# Shaping a nanobody against a DUF3293 protein

The starting design is a 119-residue nanobody (VHH) with no reliably modelled position on its target, a DUF3293 domain-containing protein from Deinococcus. Every structure here is computed, and every verdict on binding is a prediction from scoring the modelled interface, not a measurement.

Target sequence: MTRRGPGPGPAPHRDPRHGDPLHGDPLRHAFLTTRYGTAAEPAWLSGRPGPGPGWAAGRWGIVTAWNPAGQQADSSSNAARQAELERRLRSLGRPFFPGHNGEGEWQEPTFIVRGLGPAELAGLGGDFGQAAVLHGSGTRAALLWLDGSQVTGAERRWLVSEPPQPA

Starting binder: QVQLVESGGGLVQPGGSLRLSCAASGFTLSNFHNYWVRQAPGKGPEWLSHMRGSDGNTKYTDSVKGRFTISRDNAKNTLYLQMNSLKPDDTAVYYCVAVRVGSQGVSYWGQGTQVTVSS

This is the structural model for those sequences.
């Protein structure tokens, strides 16, 4: 499940040769290669195990209400949605703290939440329009693709503190 | 207005080289993941090369690794694909794609440029 901004061109589809549902999709690849975590302890998804960030102890999830759609000049709406997400997290009573996804000028604020199961996290992410949420236990992570609150696919990876090396 | 414009495609003999360019306007390429994607006749699209926006880290699929090189000129806000040792199987429409990861995800696509490799 991917969204496209303006600009013409064919939509990427599955590569039929390998059964990978999103192999040819740059958006899927970008979600798998973006920087997660906090400024002090950034983290990346990897196909190989390695040392993980300290915040990734136990069960954890990353969720945000920040939407970078074509109405990005409407930053007060993003802030209001993020504040609503924060209120939801407070009512759940689980520990959470701020983080961000991405690098440079396009970073998004997130919350890193402890103690949610994957279905709970997917429900929360779906309520705030997320295309995917990241869930994990220790350094084992799953990028959960969403359609509303329903998980439609999962990409399992290791969460590591070092940027993945080029192939 | 956000725009990506590819150029540099054409007809080339096997073993030849081409350099594709992609000029971006309305946004800064280095704030996005940058990709070259191709679509050959009768096939689905396939990403070939990727450049991470902030640090310039690059990655290639096996079919082009060692033959194609992605690069970016930040001052010109332009992405390049140097294609060497071209094969008939490289015949495709080549697209420049910029991707920003967020809760909904955003991708910008160019119009594409045709590359034909044939005798």
């Amino acid at each position: 499940m991917t969204r496209r901004g303006p600009g013409p061109g064919p939509a990427p589809h599955r590569d039929p040769r390998h059964g990978d549902p999103l192999h040819g999709d740059p958006l899927r690849h970008a979600f798998l290669t973006t920087r997660y975590g906090t400024a002090a302890e950034p983290a990346w998804l990897s196909g190989r195990p390695g040392p993980g960030p300290g915040w990734a102890a136990g069960r954890w999830g990353i969720v945000t209400a920040w939407n970078p759609a074509g109405q990005q000049a409407d930053s007060s709406s993003n802030a209001a949605r993020q504040a609503e997400l924060e209120r939801r997290l407070r009512s759940l009573g689980r520990p959470f703290f701020p983080g961000h996804n991405g690098e440079g000028e396009w970073q998004e604020p997130t919350f890193i939440v402890r103690g949610l199961g994957p279905a709970e996290l997917a429900g929360l992410g779906g309520d705030f329009g997320q295309a995917a949420v990241l869930h994990g236990s220790g350094t084992r992570a799953a990028l959960l693709w969403l359609d509303g609150s329903q998980v439609t696919g999962a990409e399992r990876r290791w969460l590591v503190s070092e940027p993945p090396q080029p192939a | 207005q956000v725009q990506l414009v590819e150029s540099g495609g054409g007809l080339v003999q096997p073993g030849g080289s081409l350099r594709l360019s992609c000029a971006a306007s309305g946004f800064t390429l280095s704030n996005f993941h940058n990709y070259w994607v191709r679509q050959a006749p009768g096939k689905g699209p396939e990403w070939l090369s990727h450049m991470r926006g902030s640090d310039g880290n690059t990655k290639y699929t096996d079919s082009v690794k060692g033959r194609f090189t992605i690069s970016r000129d930040n001052a010109k806000n332009t992405l390049y694909l140097q294609m060497n040792s071209l094969k008939p199987d490289d015949t495709a429409v080549y697209y420049c794609v910029a991707v920003r990861v967020g809760s909904q995800g955003v991708s910008y696509w160019g119009q594409g440029t045709q590359v034909t490799v044939s005798s």

Residues are numbered sequentially along each chain, not by an antibody scheme. Each design makes substitutions in the baseline, the best binder so far.

## The CDR1 and CDR3 loops

What does V106L do in CDR3?

Prediction: V106L is about level with the baseline by the score. Leucine lengthens a hydrophobic side chain, but neither version docks convincingly, so there are no contacts to compare. Valine stays.

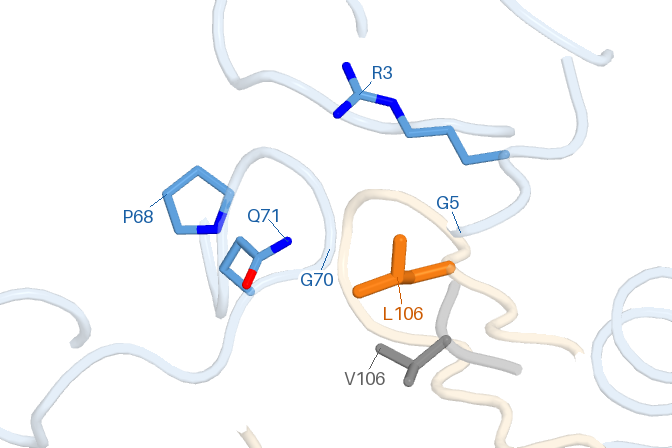
V106L near target R3, P68 and Q71, with the old side chain gray, the new one orange and target residues blue. These views use one predicted model apiece and draw its polar contacts as dashes; the text counts only contacts that most of the models share.

How does H33Q in CDR1 fare?

Prediction: H33Q is predicted to bind better and becomes the baseline. The binder now takes a defined position, with its Q33 against target W106. A flexible, neutral amide may fit beside that broad indole more easily than a histidine ring does.

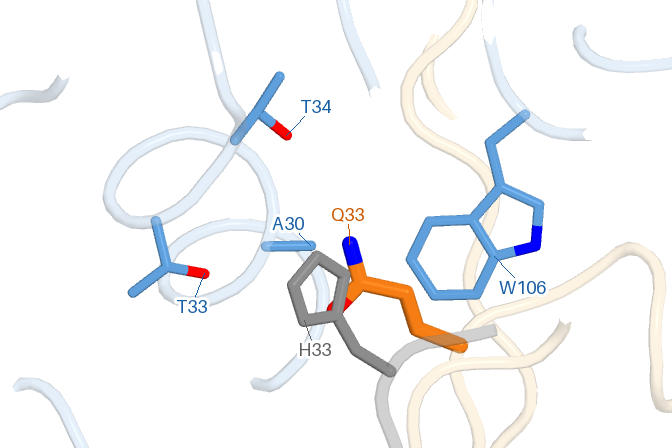
H33Q with target A30, T33, T34 and W106.

What follows from N31V+V101L+S103A, spanning CDR1 and CDR3?

Prediction: N31V+V101L+S103A is superior by the score, and all three substitutions carry forward. Binder position 31 loses a hydrogen bond to target Q72 and only grazes W106. Leucine at 101 keeps valine's contacts with target A30 and F31 and reaches T34 as well. Alanine at 103 gives up serine's side-chain hydrogen bonds but retains backbone bonds to target W66, Q130 and A131.

Elsewhere, binder S54 and G102 gain hydrogen bonds to target E105 and E108 respectively, binder V106 meets target A69, and binder D55 no longer lies near the like-charged target E103. Wider hydrophobic coverage and less repulsion may both help, but no single substitution can be credited.

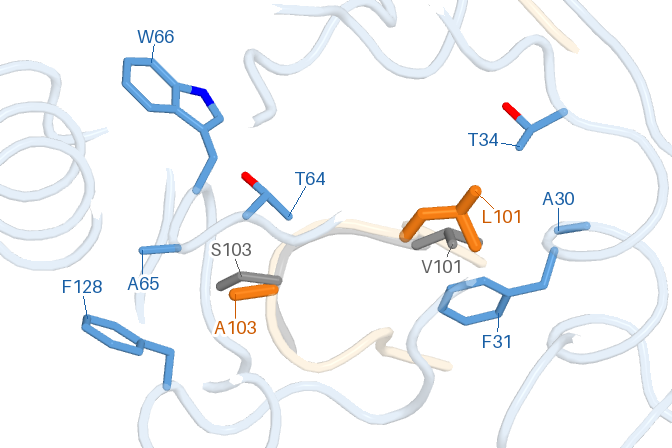
S103A and V101L with target A30, F31, T34, A65 and W66.

And G53D+L101A+Q104L, across CDR2 and CDR3?

Prediction: G53D+L101A+Q104L is predicted to bind worse, so the baseline stands. The binder shifts, and neither its D53 nor its A101 holds a steady contact. Leucine at 104 lies against target F31, replacing glutamine's hydrogen bonds to A69 and A131. Binder Y35 also leaves target H29 for P21. Lost packing and lost polar contacts are both plausible causes, and this design cannot separate them.

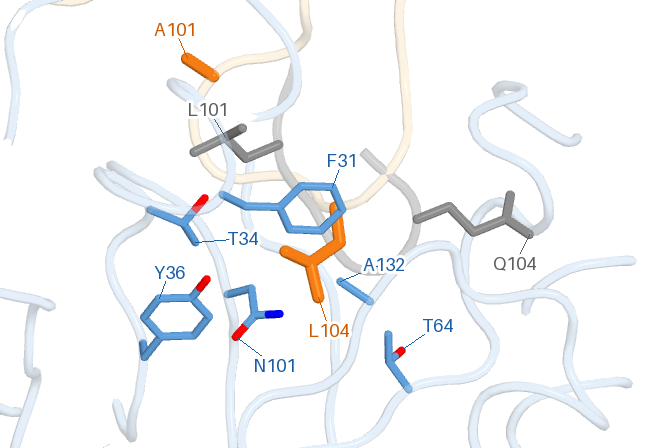
Q104L and L101A near target F31, T34 and T64, with the old binder laid onto the new pose.

## CDR2 and the middle of CDR3

What happens with S54F in CDR2?

Prediction: S54F is inferior by the score and is set aside. Phenylalanine rests against target E105, where serine made a hydrogen bond. A carboxylate probably prefers the hydroxyl, and a new bond from binder Y35 to the backbone of target A30 does not make up the difference.

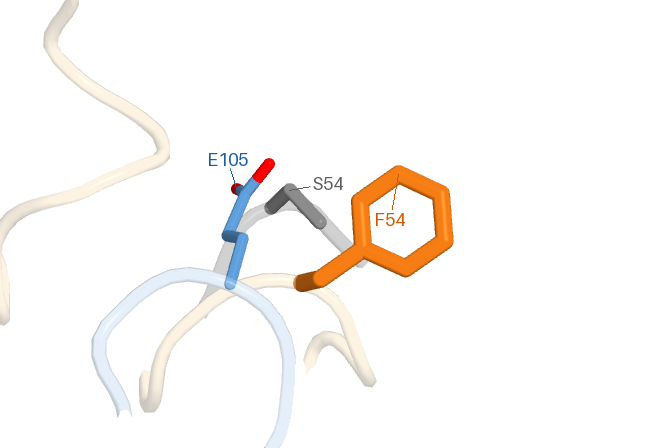
S54F beside target E105.

How does G105S in CDR3 compare?

Prediction: With G105S, the design is predicted to bind better and takes over as the baseline. Glycine only brushed target L27, F31 and A131, whereas serine sits against F31. Binder R100 also gains packing with target P68 and A69, although backbone bonds from binder G102 to target E108 and from binder A103 to target A131 disappear. A small side chain may fill a gap and steady the loop.

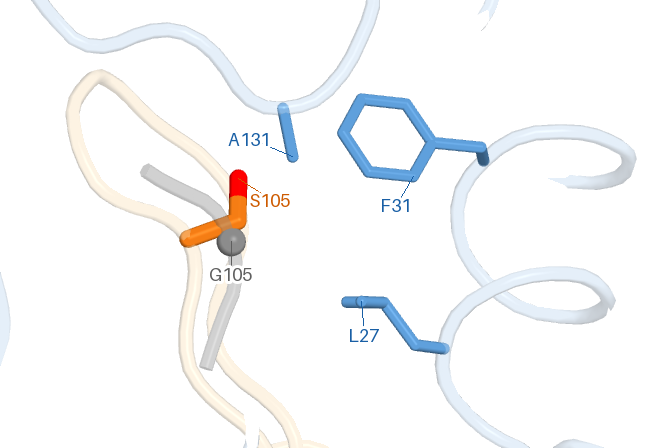
G105S with target L27, F31 and A131.

What about G102F in the same loop?

Prediction: G102F is far inferior by the score, and glycine is kept. Glycine lies lightly against target T64, W66, P68 and E108, while the phenylalanine design has no dependable placement. There may be no room for a ring, or the loop may need glycine's backbone freedom.

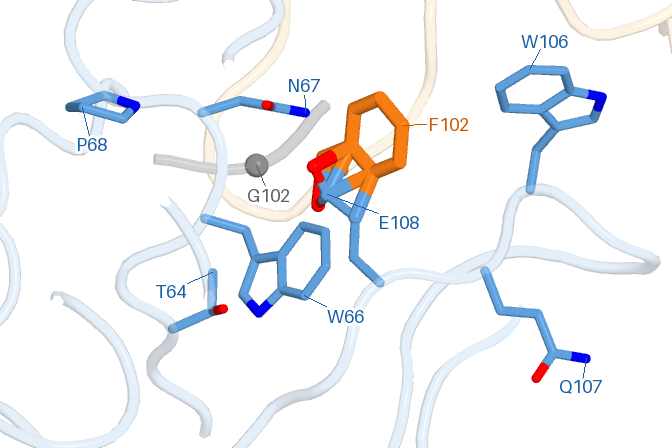
G102F among target T64, W66, P68 and E108.

What does A103D do next door?

Prediction: A103D is predicted to bind far worse and is dropped. Alanine nestles against target T64 and A65 while its backbone bonds to W66. With aspartate, no clear binding arrangement emerges, perhaps because burying a charge so close to the target backbone is costly.

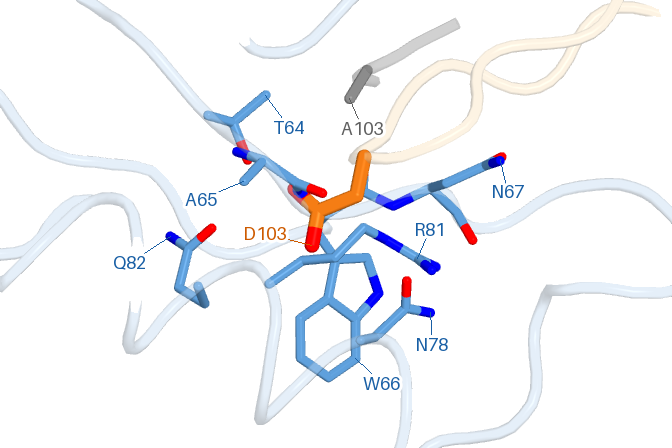
A103D laid onto the baseline pose, with target T64, A65, W66 and R81.

Back in CDR2, how does G53L fare?

Prediction: By the score, G53L is inferior, so glycine remains. Leucine packs against target E105 and W106, where glycine hardly reached W106, but the hydrogen bond from binder S54 to target E105 is lost. As with S54F, that bond seems worth more than the added packing.

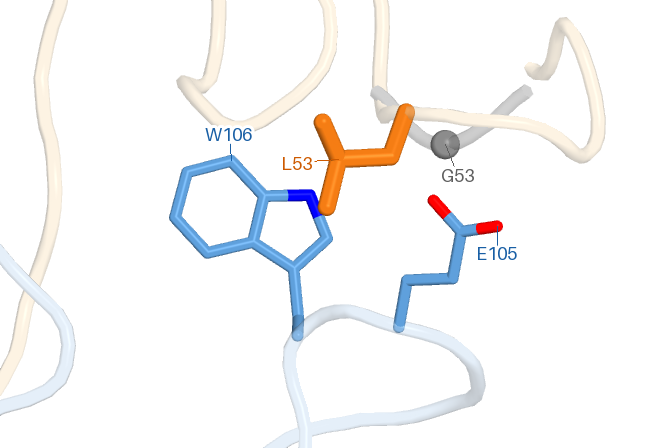
G53L beside target E105 and W106.

What is the effect of R100E in CDR3?

Prediction: R100E is predicted to bind much worse, leaving the baseline unchanged. Arginine lies along target P68, A69 and W106 and hydrogen-bonds to the backbone of W106 and Q107. Glutamate is shorter and cannot donate such bonds, which may explain why the binder no longer docks convincingly.

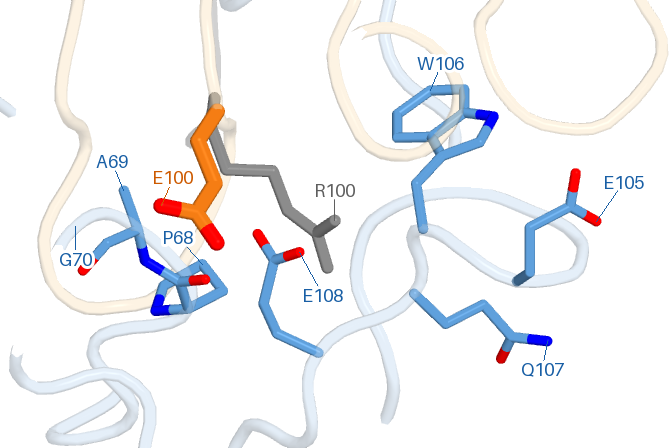
R100E laid onto the baseline pose, with target P68, A69, W106 and Q107.

## Along CDR1 and CDR3

How does Q33N+S105G+Y108D compare?

Prediction: Q33N+S105G+Y108D is far inferior by the score, and none of it is kept. In the baseline, binder Q33 meets target W106, binder S105 meets target F31, and binder Y108 covers target G5 and P6. All three side chains shrink, one gains a charge, and the binder's position becomes uncertain. Their separate shares are unknown.

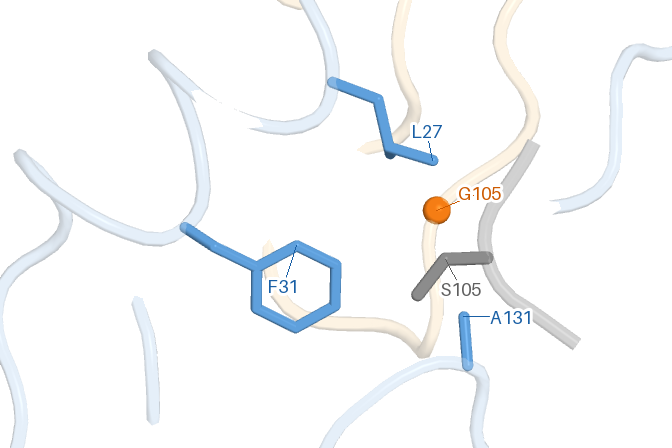
S105G laid onto the baseline pose, with target L27, F31 and A131.

What does F32I do in CDR1?

Prediction: Far worse binding is predicted for F32I, so phenylalanine stays. Its ring rests on target A69, and the isoleucine design finds no reliable placement. That small contact hardly explains so large an effect; the ring may also support the binder's own loops.

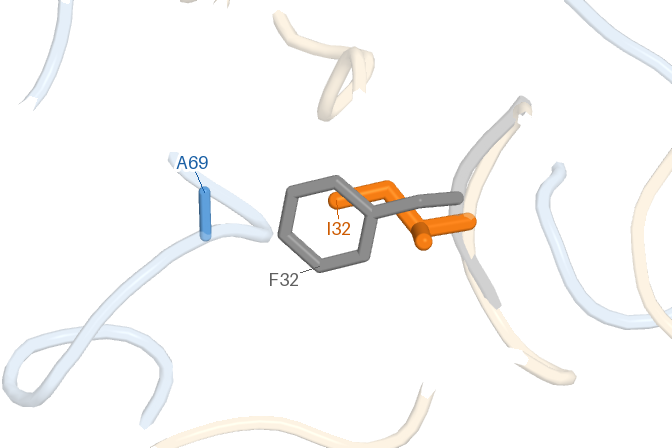
F32I laid onto the baseline pose beside target A69.

And Q104S in CDR3?

Prediction: Q104S is far inferior by the score and is not adopted. Glutamine hydrogen-bonds to target N67 and packs against N67 and G129. Serine still engages the target, bonding to the backbone of N67, A69 and G129 and touching P68 and A69, while binder R100 loses its contact with target A69. These exchanges do not readily account for the size of the drop.

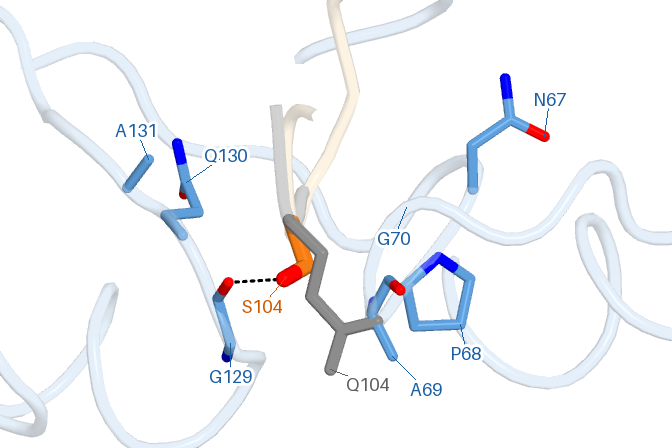
Q104S with target N67, P68, A69 and G129.

What follows from S107H, further along CDR3?

Prediction: S107H is predicted to bind far worse, and serine is retained. Serine's backbone pairs with that of target G5, whereas the histidine design cannot be placed with confidence. Histidine could make the same backbone bond, so its bulk is the likelier problem.

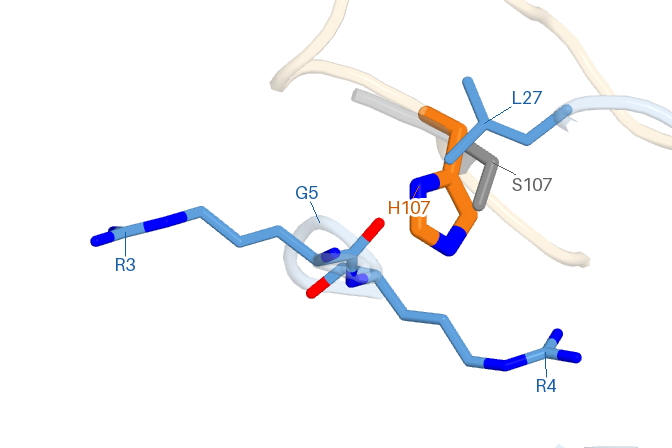
S107H laid onto the baseline pose, with target R3, R4, G5 and L27.

How does Y35R in CDR1 fare?

Prediction: By the score, Y35R is much inferior, and the baseline holds. Tyrosine lies against target P26 and H29 and hydrogen-bonds to H29. Arginine leaves the docking unresolved, suggesting that a flexible, charged chain cannot replace a ring and hydroxyl on this helix.

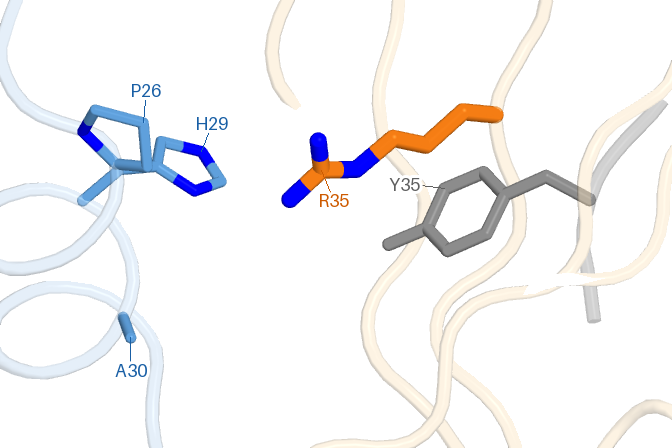
Y35R with target P26, H29 and A30.

What happens with A103Q in CDR3?

Prediction: A103Q is predicted to bind far worse, so alanine stays. Its close fit against target T64, A65 and W66 gives way to an uncertain placement. Since neutral glutamine fails as aspartate does, size probably matters here, beyond any effect of charge.

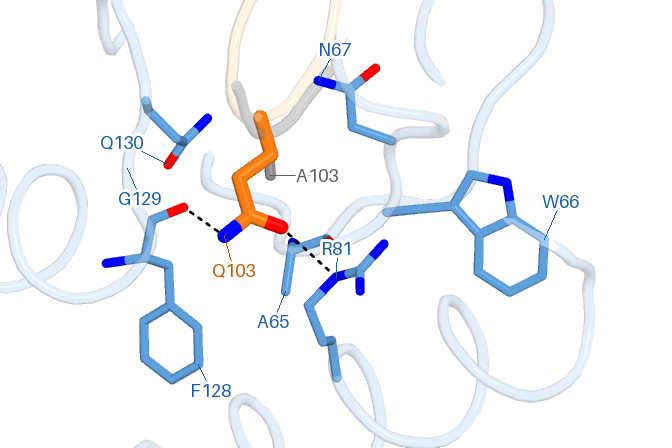
A103Q with target A65, W66, N67 and Q130.

## The whole interface

The best design is the one produced by G105S, carrying N31V+H33Q+V101L+S103A+G105S. It is predicted to bind far better than the start, with moderate confidence in the modelled interface.

Final binder: QVQLVESGGGLVQPGGSLRLSCAASGFTLSVFQNYWVRQAPGKGPEWLSHMRGSDGNTKYTDSVKGRFTISRDNAKNTLYLQMNSLKPDDTAVYYCVAVRLGAQSVSYWGQGTQVTVSS

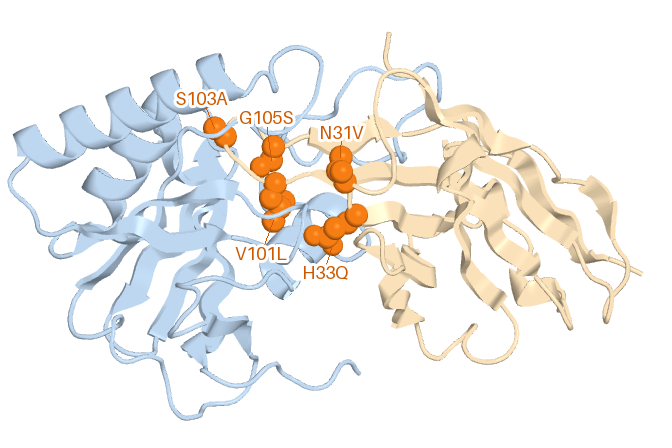
The final complex, with the target pale blue, the binder pale orange and side chains that differ from the start as orange spheres.

The predictions favor a CDR3 that mixes long side chains with very small ones. Binder R100 supplies reach and hydrogen-bond donors at target W106 and Q107, binder L101 offers a hydrophobic surface to target A30, F31 and T34, and binder Q104 brings an amide to target N67. The binder's G102, A103 and S107 do best small, while position 105 prefers serine to glycine against target F31.

In CDR1, they favor aromatic F32 and Y35, facing target A69 and H29 respectively, and glutamine at 33 against target W106. In CDR2, G53 and S54 preserve a hydrogen bond to target E105. The model also shows a salt bridge from binder R52 to target E103, and binder V37, V97, V99 and W109 around target P26, though none of these is varied.

The changes to avoid, by these predictions, are bulk at binder positions 53, 54, 102, 103 and 107, charge reversal at 100, a shorter side chain at 104, and loss of the rings at 32 and 35.